# Designing a nanobody against a ribonuclease P protein

The target is the ribonuclease P protein component from Chloroflexota.

Target sequence: MHKKHRLRANADIERLRREGRSQAHPLLVILMLPNDREISRFGFAVGRRIGNAARRNQIKRRMREAVRHRLARQEVSSGWDVLLIARRPIAEASYQQVDEAIGLLLRRAKLVNEGLL

Starting nanobody, numbered sequentially along its chain: QVQLVESGGGLVQTGDSLRLSCAASGRSSGDLAMGWFRQAPGKERELVAAISKDGGNTYYADFAKGRFTISRDNAKNMLYLRMSSLKPEDTAVYYCAATEDKETDIDPEEVVYWGQGTQVTVSS

Predicted starting complex, target first:
Amino acid sequence: MHKKHRLRANADIERLRREGRSQAHPLLVILMLPNDREISRFGFAVGRRIGNAARRNQIKRRMREAVRHRLARQEVSSGWDVLLIARRPIAEASYQQVDEAIGLLLRRAKLVNEGLL
Amino acid sequence: QVQLVESGGGLVQTGDSLRLSCAASGRSSGDLAMGWFRQAPGKERELVAAISKDGGNTYYADFAKGRFTISRDNAKNMLYLRMSSLKPEDTAVYYCAATEDKETDIDPEEVVYWGQGTQVTVSS
Repeated sequence: MHKKHRLRANADIERLRREGRSQAHPLLVILMLPNDREISRFGFAVGRRIGNAARRNQIKRRMREAVRHRLARQEVSSGWDVLLIARRPIAEASYQQVDEAIGLLLRRAKLVNEGLL
Repeated sequence: QVQLVESGGGLVQTGDSLRLSCAASGRSSGDLAMGWFRQAPGKERELVAAISKDGGNTYYADFAKGRFTISRDNAKNMLYLRMSSLKPEDTAVYYCAATEDKETDIDPEEVVYWGQGTQVTVSS
């Protein structure tokens, strides 16, 4: 995923956890908040209860890929900071299930491109 | 969205008691498991205590057992932590937290909403 779409600064993530709105799915939660930019940015959180470091990084890569291919296809609205938070059942999910969950959450949050509703 | 605001921190002496409060606003917090975390300078946030959405299940860290009591009032959207027999090692910023997960052994990365924190300082 291109670095311009990465949400990394702790201050931005902390603001999101204080002020953002959420949408929940059994596999993950998204938090979102408008930003002052022309692009949307995405961050990923995977708790230690989900698995060891290698497993957590694999789950982050899966979530990142699900977001990346939608960005490449211009399916995601611009101007949002979004944090994807893994829930414990994600450890048993396939990539396809993770991908479908992210697609559903983005649609419910109205973060899908304006012409694709 | 849920906003969490802590209060009740302050400077106290060893052996004193304090009650921390956390007001939740926005969407009803009654659907969320909630907890208190603390963070001392240079250390990671650690879970102090947690409570299920209906109040039926609680968790306490070992250092908190017998000294701290977590409770909630869903009608008022309030979370409380009564701390007694305070020690200098309890000095930290205390954070209110809420999560969509059902488990009370909450990991900081699983937290959906954090408050701004309230400082507790226990002098010797």

All structures and changes in binding described here are computed, and none has been measured.

## Round 1

Problem: Does E100D, in the binder's CDR3 loop, leave predicted binding increased, decreased or unchanged?

Solution: Essentially unchanged, so the starting design stays. E100 rests against target A24 and V29, and its backbone hydrogen-bonds to target R87. The shorter aspartate keeps all but the A24 contact. Binder D101 also stops packing on target R87, and binder D107 loses its salt bridge to target R48, at little apparent cost.

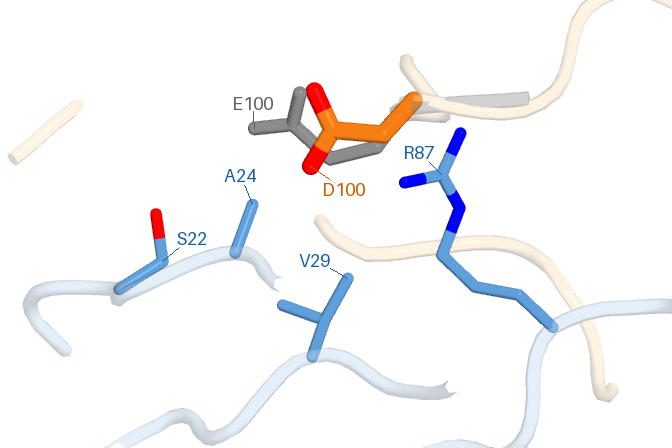
E100D near target S22, A24, V29 and R87, with the old side chain gray, the new one orange and target residues blue. In every panel, a dashed line is a polar contact in that particular model; the discussion ignores those that don't recur across predictions.

## Round 2

Problem: Does D107N+V112T+Y113E, all in CDR3, improve predicted binding?

Solution: No, it makes it far worse, and no reliable complex emerges. Originally, D107 pairs with target R48, V112 sits against target V29, L31 and I85, and Y113 hydrogen-bonds to target S22. Removing a charge while making two side chains more polar could hurt in several ways, which this round cannot separate.

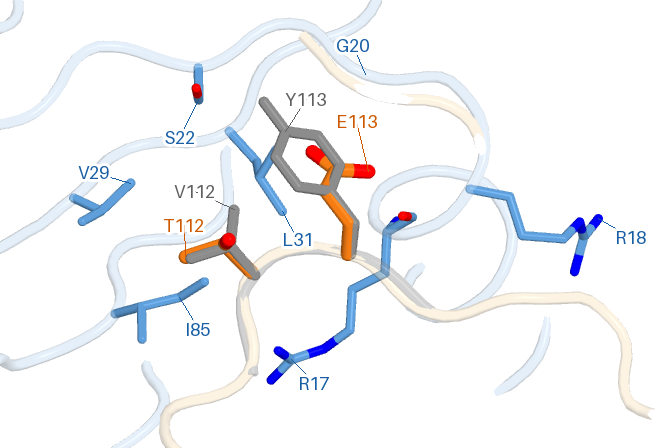
V112T and Y113E, overlaid on the earlier design's pose, near target R17, S22, V29, L31 and I85.

## Round 3

Problem: Does D105W, in CDR3, improve the modelled fit to the target?

Solution: No, predicted binding worsens. D105 forms salt bridges and backbone hydrogen bonds with both target R49 and R88. Tryptophan keeps the packing and backbone bond to R49 but loses both salt bridges and its hold on R88. Bulk seems a poor substitute for negative charge here.

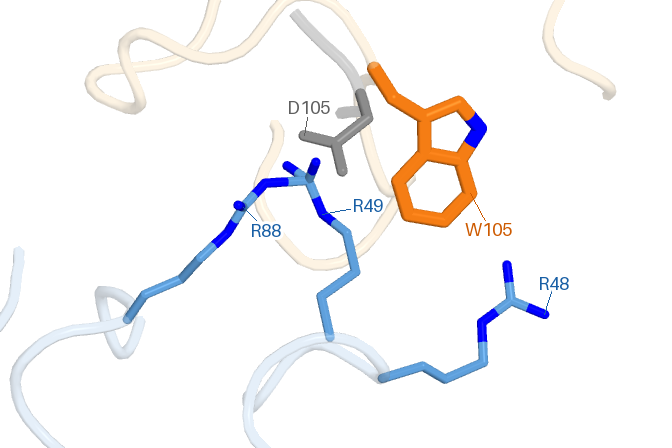
D105W beside target R48, R49 and R88.

## Round 4

Problem: Would dropping the CDR3 variant D101N+E109D+V111L mean missing a better predicted binder?

Solution: No, drop it; predicted binding falls sharply. In the starting design, D101 forms a salt bridge with target R87, E109 lies against target V46 and G47, and V111's backbone bonds to target R17. The variant's placement is too uncertain to show which of these suffers.

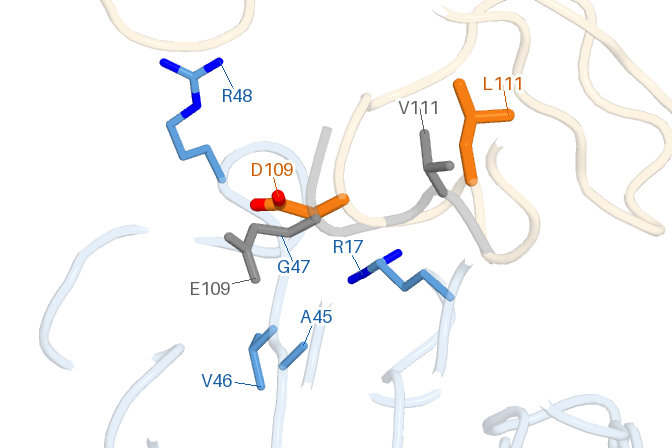
E109D and V111L near target R17, A45, V46, G47 and R48.

## Round 5

Problem: How would you classify the predicted effect of E100L on binding: increased, decreased or unchanged?

Solution: Increased, and this becomes the best design so far. Leucine keeps the contact with target V29, though glutamate's contacts with target A24 and R87 are not seen in this model, nor is binder D101's packing on R87. A flexible nonpolar side chain probably suits the valine's hydrophobic surface better than either acid does.

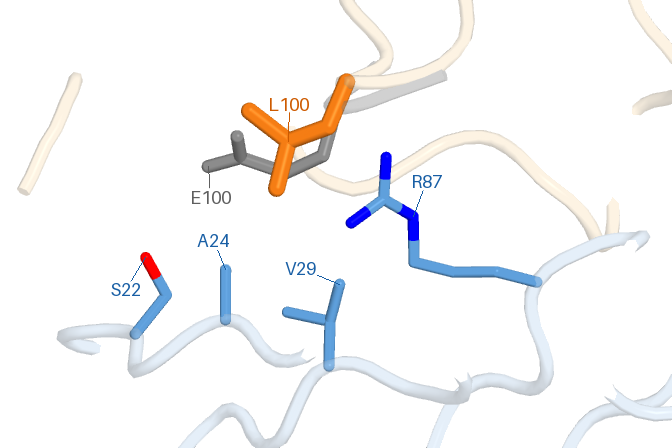
E100L near target S22, A24, V29 and R87.

## Round 6

Problem: With L100 in place, is the CDR2 change K53R expected to improve binding?

Solution: No, it is roughly neutral and is not kept. Neither lysine nor arginine makes lasting contact with the target, and the charge is the same.

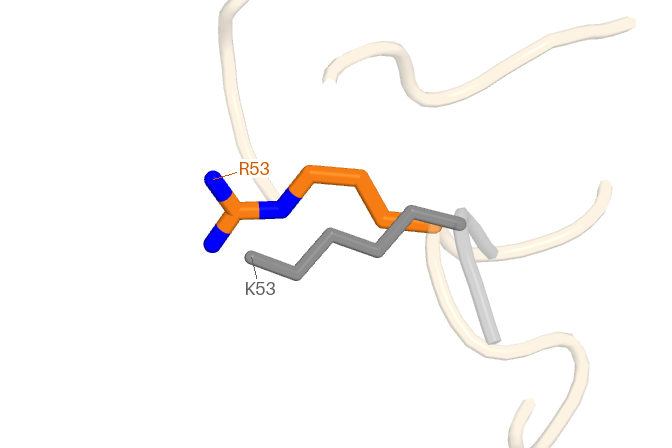
K53R, with no target residue close enough to draw.

## Round 7

Problem: Does D105Y+E109D+V112I make the modelled interface more complementary?

Solution: No, predicted binding worsens. Like tryptophan, Y105 stays against target R49 but gives up the salt bridges to R49 and R88. The shortened D109 only grazes target V46 and G47, where glutamate packed, while I112 meets target V29 just as valine did. The lost charge is a plausible cause, but it is not isolated here.

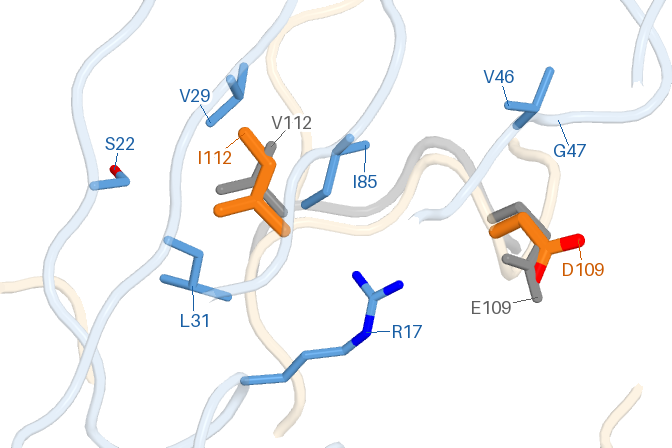
E109D and V112I near target V29, L31, V46, G47 and I85.

## Round 8

Problem: Suppose we leave out D101Q. Would we miss a better predicted binder?

Solution: No, it is predicted to bind about the same, and the best design so far stands. D101's salt bridge with target R87 gives way to a glancing contact with target R88, while binder Q116 gains contact with target R18. This particular salt bridge appears dispensable.

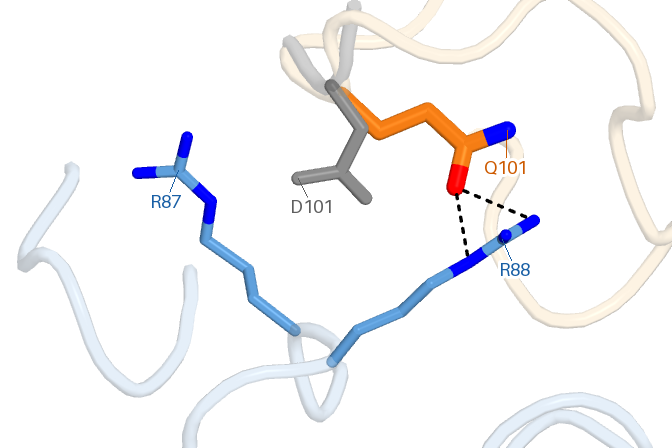
D101Q beside target R87 and R88.

## Round 9

Problem: With K102D in CDR3, is predicted binding increased, decreased or unchanged?

Solution: Decreased. Neither residue touches the target consistently. Binder E109 loses contact with target V46 and binder Y113 gains packing on target S22, but these shifts do not clearly explain the result. Another acid in an already acidic loop may disturb its shape.

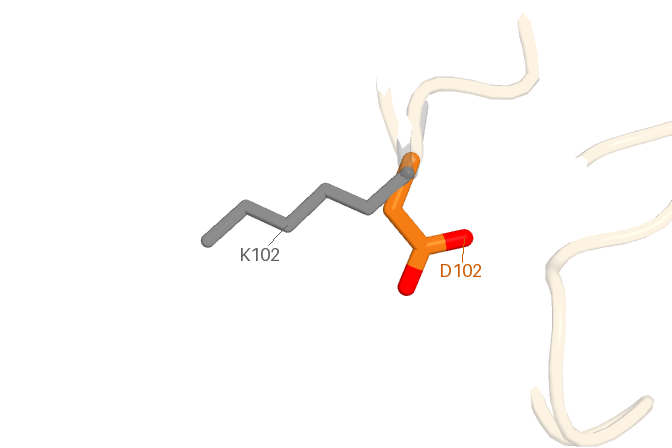
K102D, with no target residue close enough to draw.

## Round 10

Problem: Does E103D+D105E+E110S improve predicted binding?

Solution: No, it makes it worse. Position 103 goes from packing on target R88 to forming salt bridges with R49 and R88. However, E105 retains only the R49 bridge, and S110 loses glutamate's bridge to R88. Binder D101's bridge to target R87 also goes. The placement of the acids may matter as much as their presence.

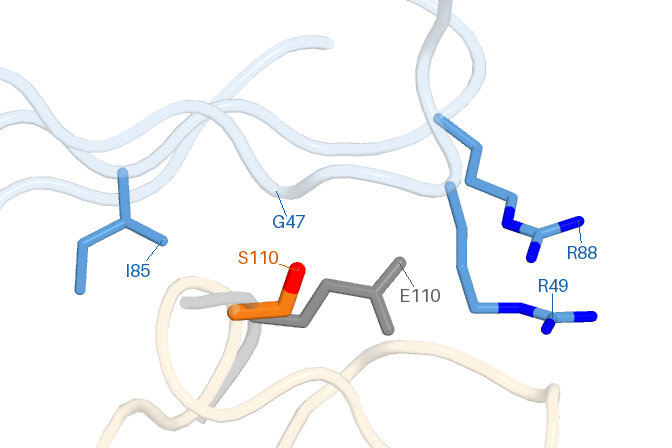
E110S near target G47, R49, I85 and R88.

## Round 11

Problem: Is D101G+E103D+Y113L predicted to improve complementarity with the target?

Solution: No, predicted binding is much weaker, and the model cannot settle on a pose. The changes remove the acid paired with target R87, shorten the side chain resting on target R88, and remove the hydroxyl available to target S22. No single one can be blamed.

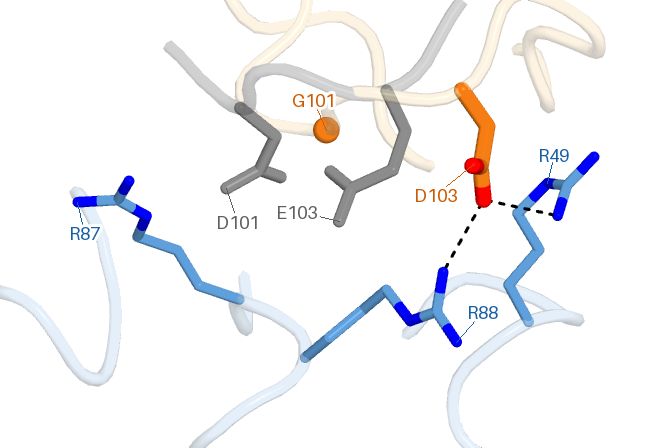
E103D and D101G near target R49, R87 and R88.

## Round 12

Problem: It is tempting to skip P108F, in CDR3. Would a better predicted binder slip past?

Solution: No, skip it; predicted binding declines. Both proline and phenylalanine only brush target R17. Binder E109 gains a salt bridge to R17, while binder Q1 stops packing on target R21. The contacts leave the decline unexplained, though proline's rigidity may help shape the loop.

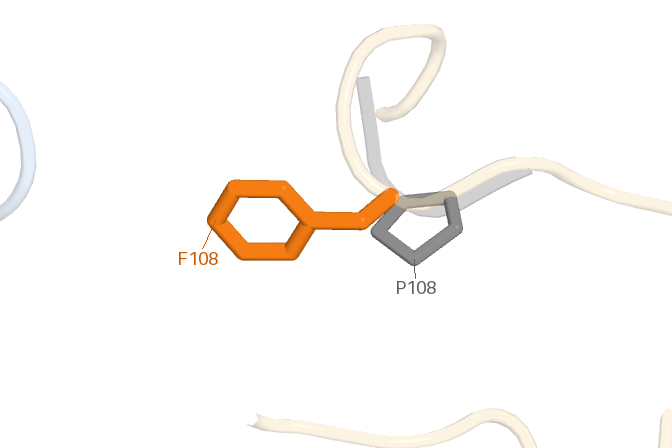
P108F, with no target residue close enough to draw.

## Round 13

Problem: Classify predicted binding after E109Q+E110Q+Y113F as increased, decreased or unchanged.

Solution: Greatly decreased. Q109 keeps target G47 but loses V46, and Q110 trades the salt bridge with target R88 for contact with G47. F113 lies against target S22 without the hydrogen bond, and binder D105 loses its backbone bond to R88. Shapes barely change, which suggests that the two charges, the hydroxyl or some combination matter.

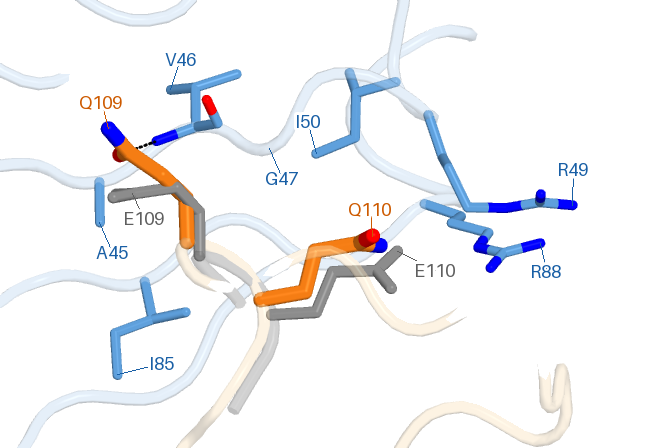
E109Q and E110Q near target V46, G47, R49 and R88.

## Round 14

Problem: Is D105M expected to strengthen binding?

Solution: No, it is expected to weaken it severely. Aspartate engages target R49 and R88, whereas methionine holds no stable contact with the target. As a single change, it reinforces the inference that this site needs an acid.

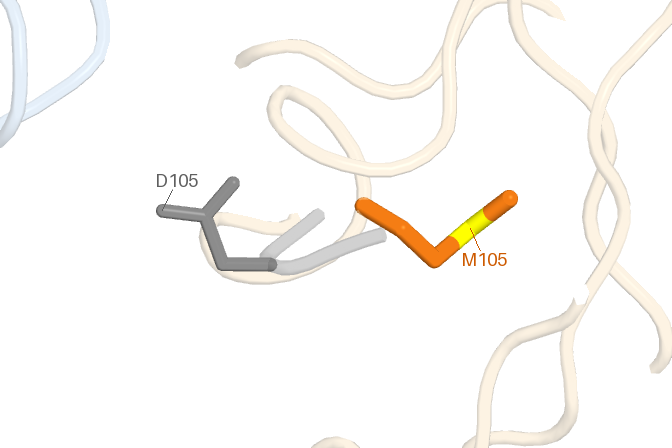
D105M, with the old binder overlaid on the new pose and no target residue close enough to draw.

## Round 15

Problem: Does S28G+L32Y+D101Q, spanning CDR1 and CDR3, improve the modelled fit?

Solution: Yes, predicted binding improves, and all three join L100 in the best design so far. Position 28 stays clear of the target, Y32 newly grazes target S22, and Q101 packs on target R88 in place of aspartate's bridge to R87. Binder Y113 adds a hydrogen bond to the backbone of target G20 and packs on L31, while binder Q1 leaves target R21. D101Q alone was neutral, so the CDR1 changes probably contribute, separately or in combination with it.

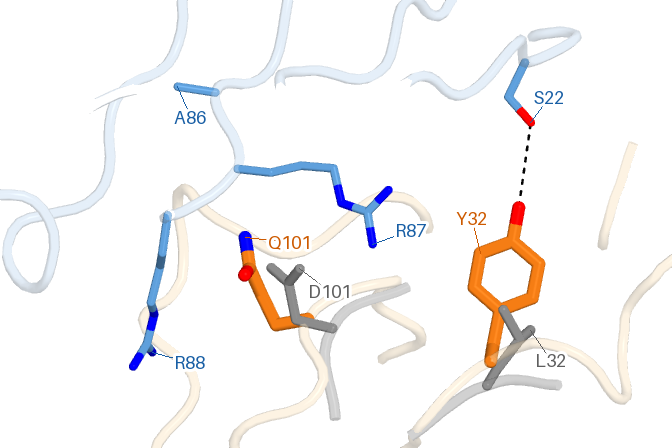
D101Q and L32Y near target S22, A86, R87 and R88.

## Round 16

Problem: If we discard Y113S, do we lose a better predicted binder?

Solution: No, discard it; predicted binding drops steeply. Y113 hydrogen-bonds to target G20 and S22 and rests on L31. Serine only skims target R17, and binder V112 loses L31 too. A new backbone bond from binder P108 to R17 does not compensate. A hydroxyl evidently needs the ring's reach and bulk here.

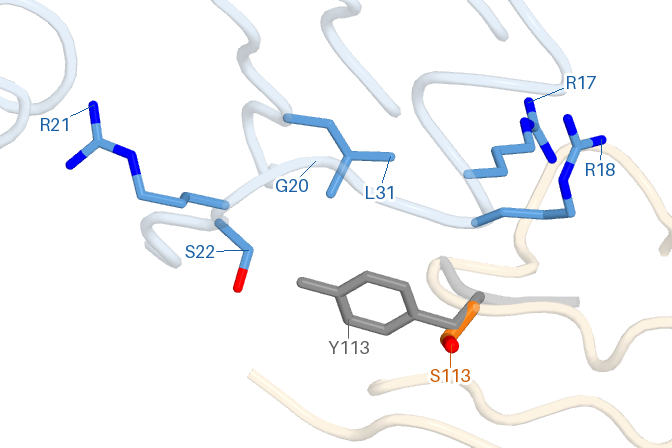
Y113S near target R17, G20, S22 and L31.

## Round 17

Problem: Does L100P leave predicted binding increased, decreased or unchanged?

Solution: Decreased. In this design, L100's backbone hydrogen-bonds to target R87. Proline keeps that bond and adds packing on target V29 and R87, so the contacts do not explain the loss. Although also nonpolar, proline may constrain the loop unfavorably.

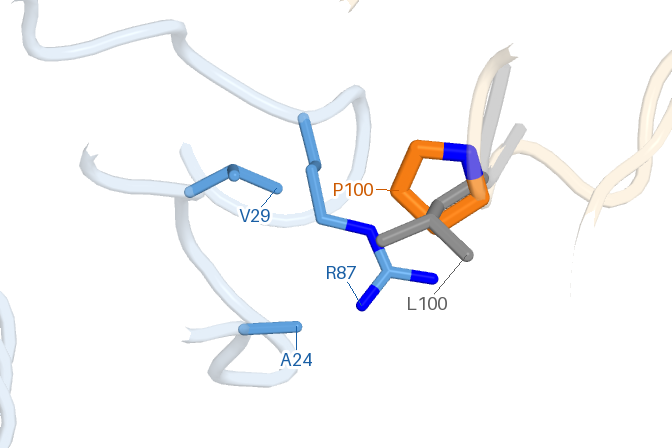
L100P near target A24, V29 and R87.

## Round 18

Problem: Does E103D+I106N+Y113K, all in CDR3, improve predicted binding?

Solution: No, it makes it far worse, with no dependable pose. Beforehand, E103 packs on target R88, I106 lightly touches it, and Y113 engages target G20, S22 and L31. Losing the tyrosine is a likely contributor, given round 16, and lysine brings positive charge toward an arginine-rich surface. The individual effects remain unresolved.

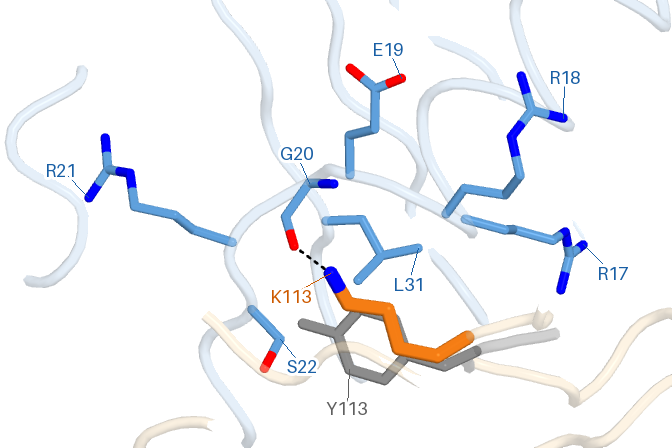
Y113K near target R17, G20, R21, S22 and L31.

## The best design and what the target favors

The best design comes from round 15 and carries S28G+L32Y+E100L+D101Q. It has a confidently modelled interface and is predicted to bind far better than the starting nanobody.

Final sequence: QVQLVESGGGLVQTGDSLRLSCAASGRGSGDYAMGWFRQAPGKERELVAAISKDGGNTYYADFAKGRFTISRDNAKNMLYLRMSSLKPEDTAVYYCAATLQKETDIDPEEVVYWGQGTQVTVSS

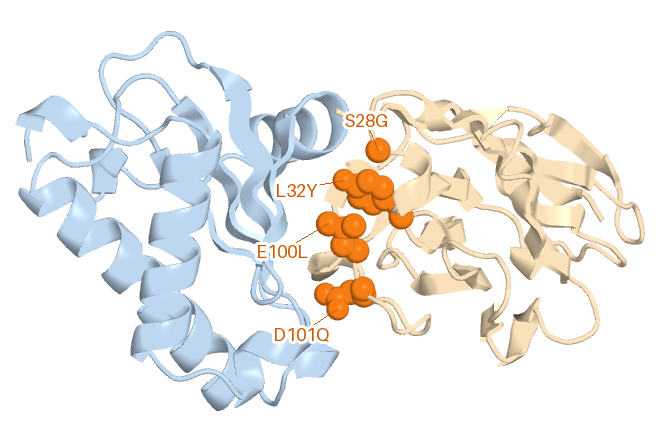
The final complex, with the target pale blue, the binder pale orange and the side chains that differ from the start as orange spheres.

The predictions favor a CDR3 with well-placed acids facing the target's arginines. Binder D105, bridging target R49 and R88, has the clearest support. Binder E110 also pairs with R88, E103 packs against it, and D107 and E109 lie along target A45 to R48, although these four were changed only in combinations.

On the target's strands, the predictions favor tyrosine at binder position 113, reaching target G20, S22 and L31, and leucine at 100, near target V29. Binder V112 supplies nonpolar packing on V29 and L31, while the backbones of binder V111 and W114 hold target R17. Binder G28, Y32 and Q101 are supported as a set.

The predictions argue against bulky or nonpolar residues at binder position 105, proline at 100, and replacing P108 with phenylalanine or K102 with aspartate. Every variant lacking Y113 fares far worse. Negative charge appears to help where it meets a suitable arginine, and offers no general advantage elsewhere.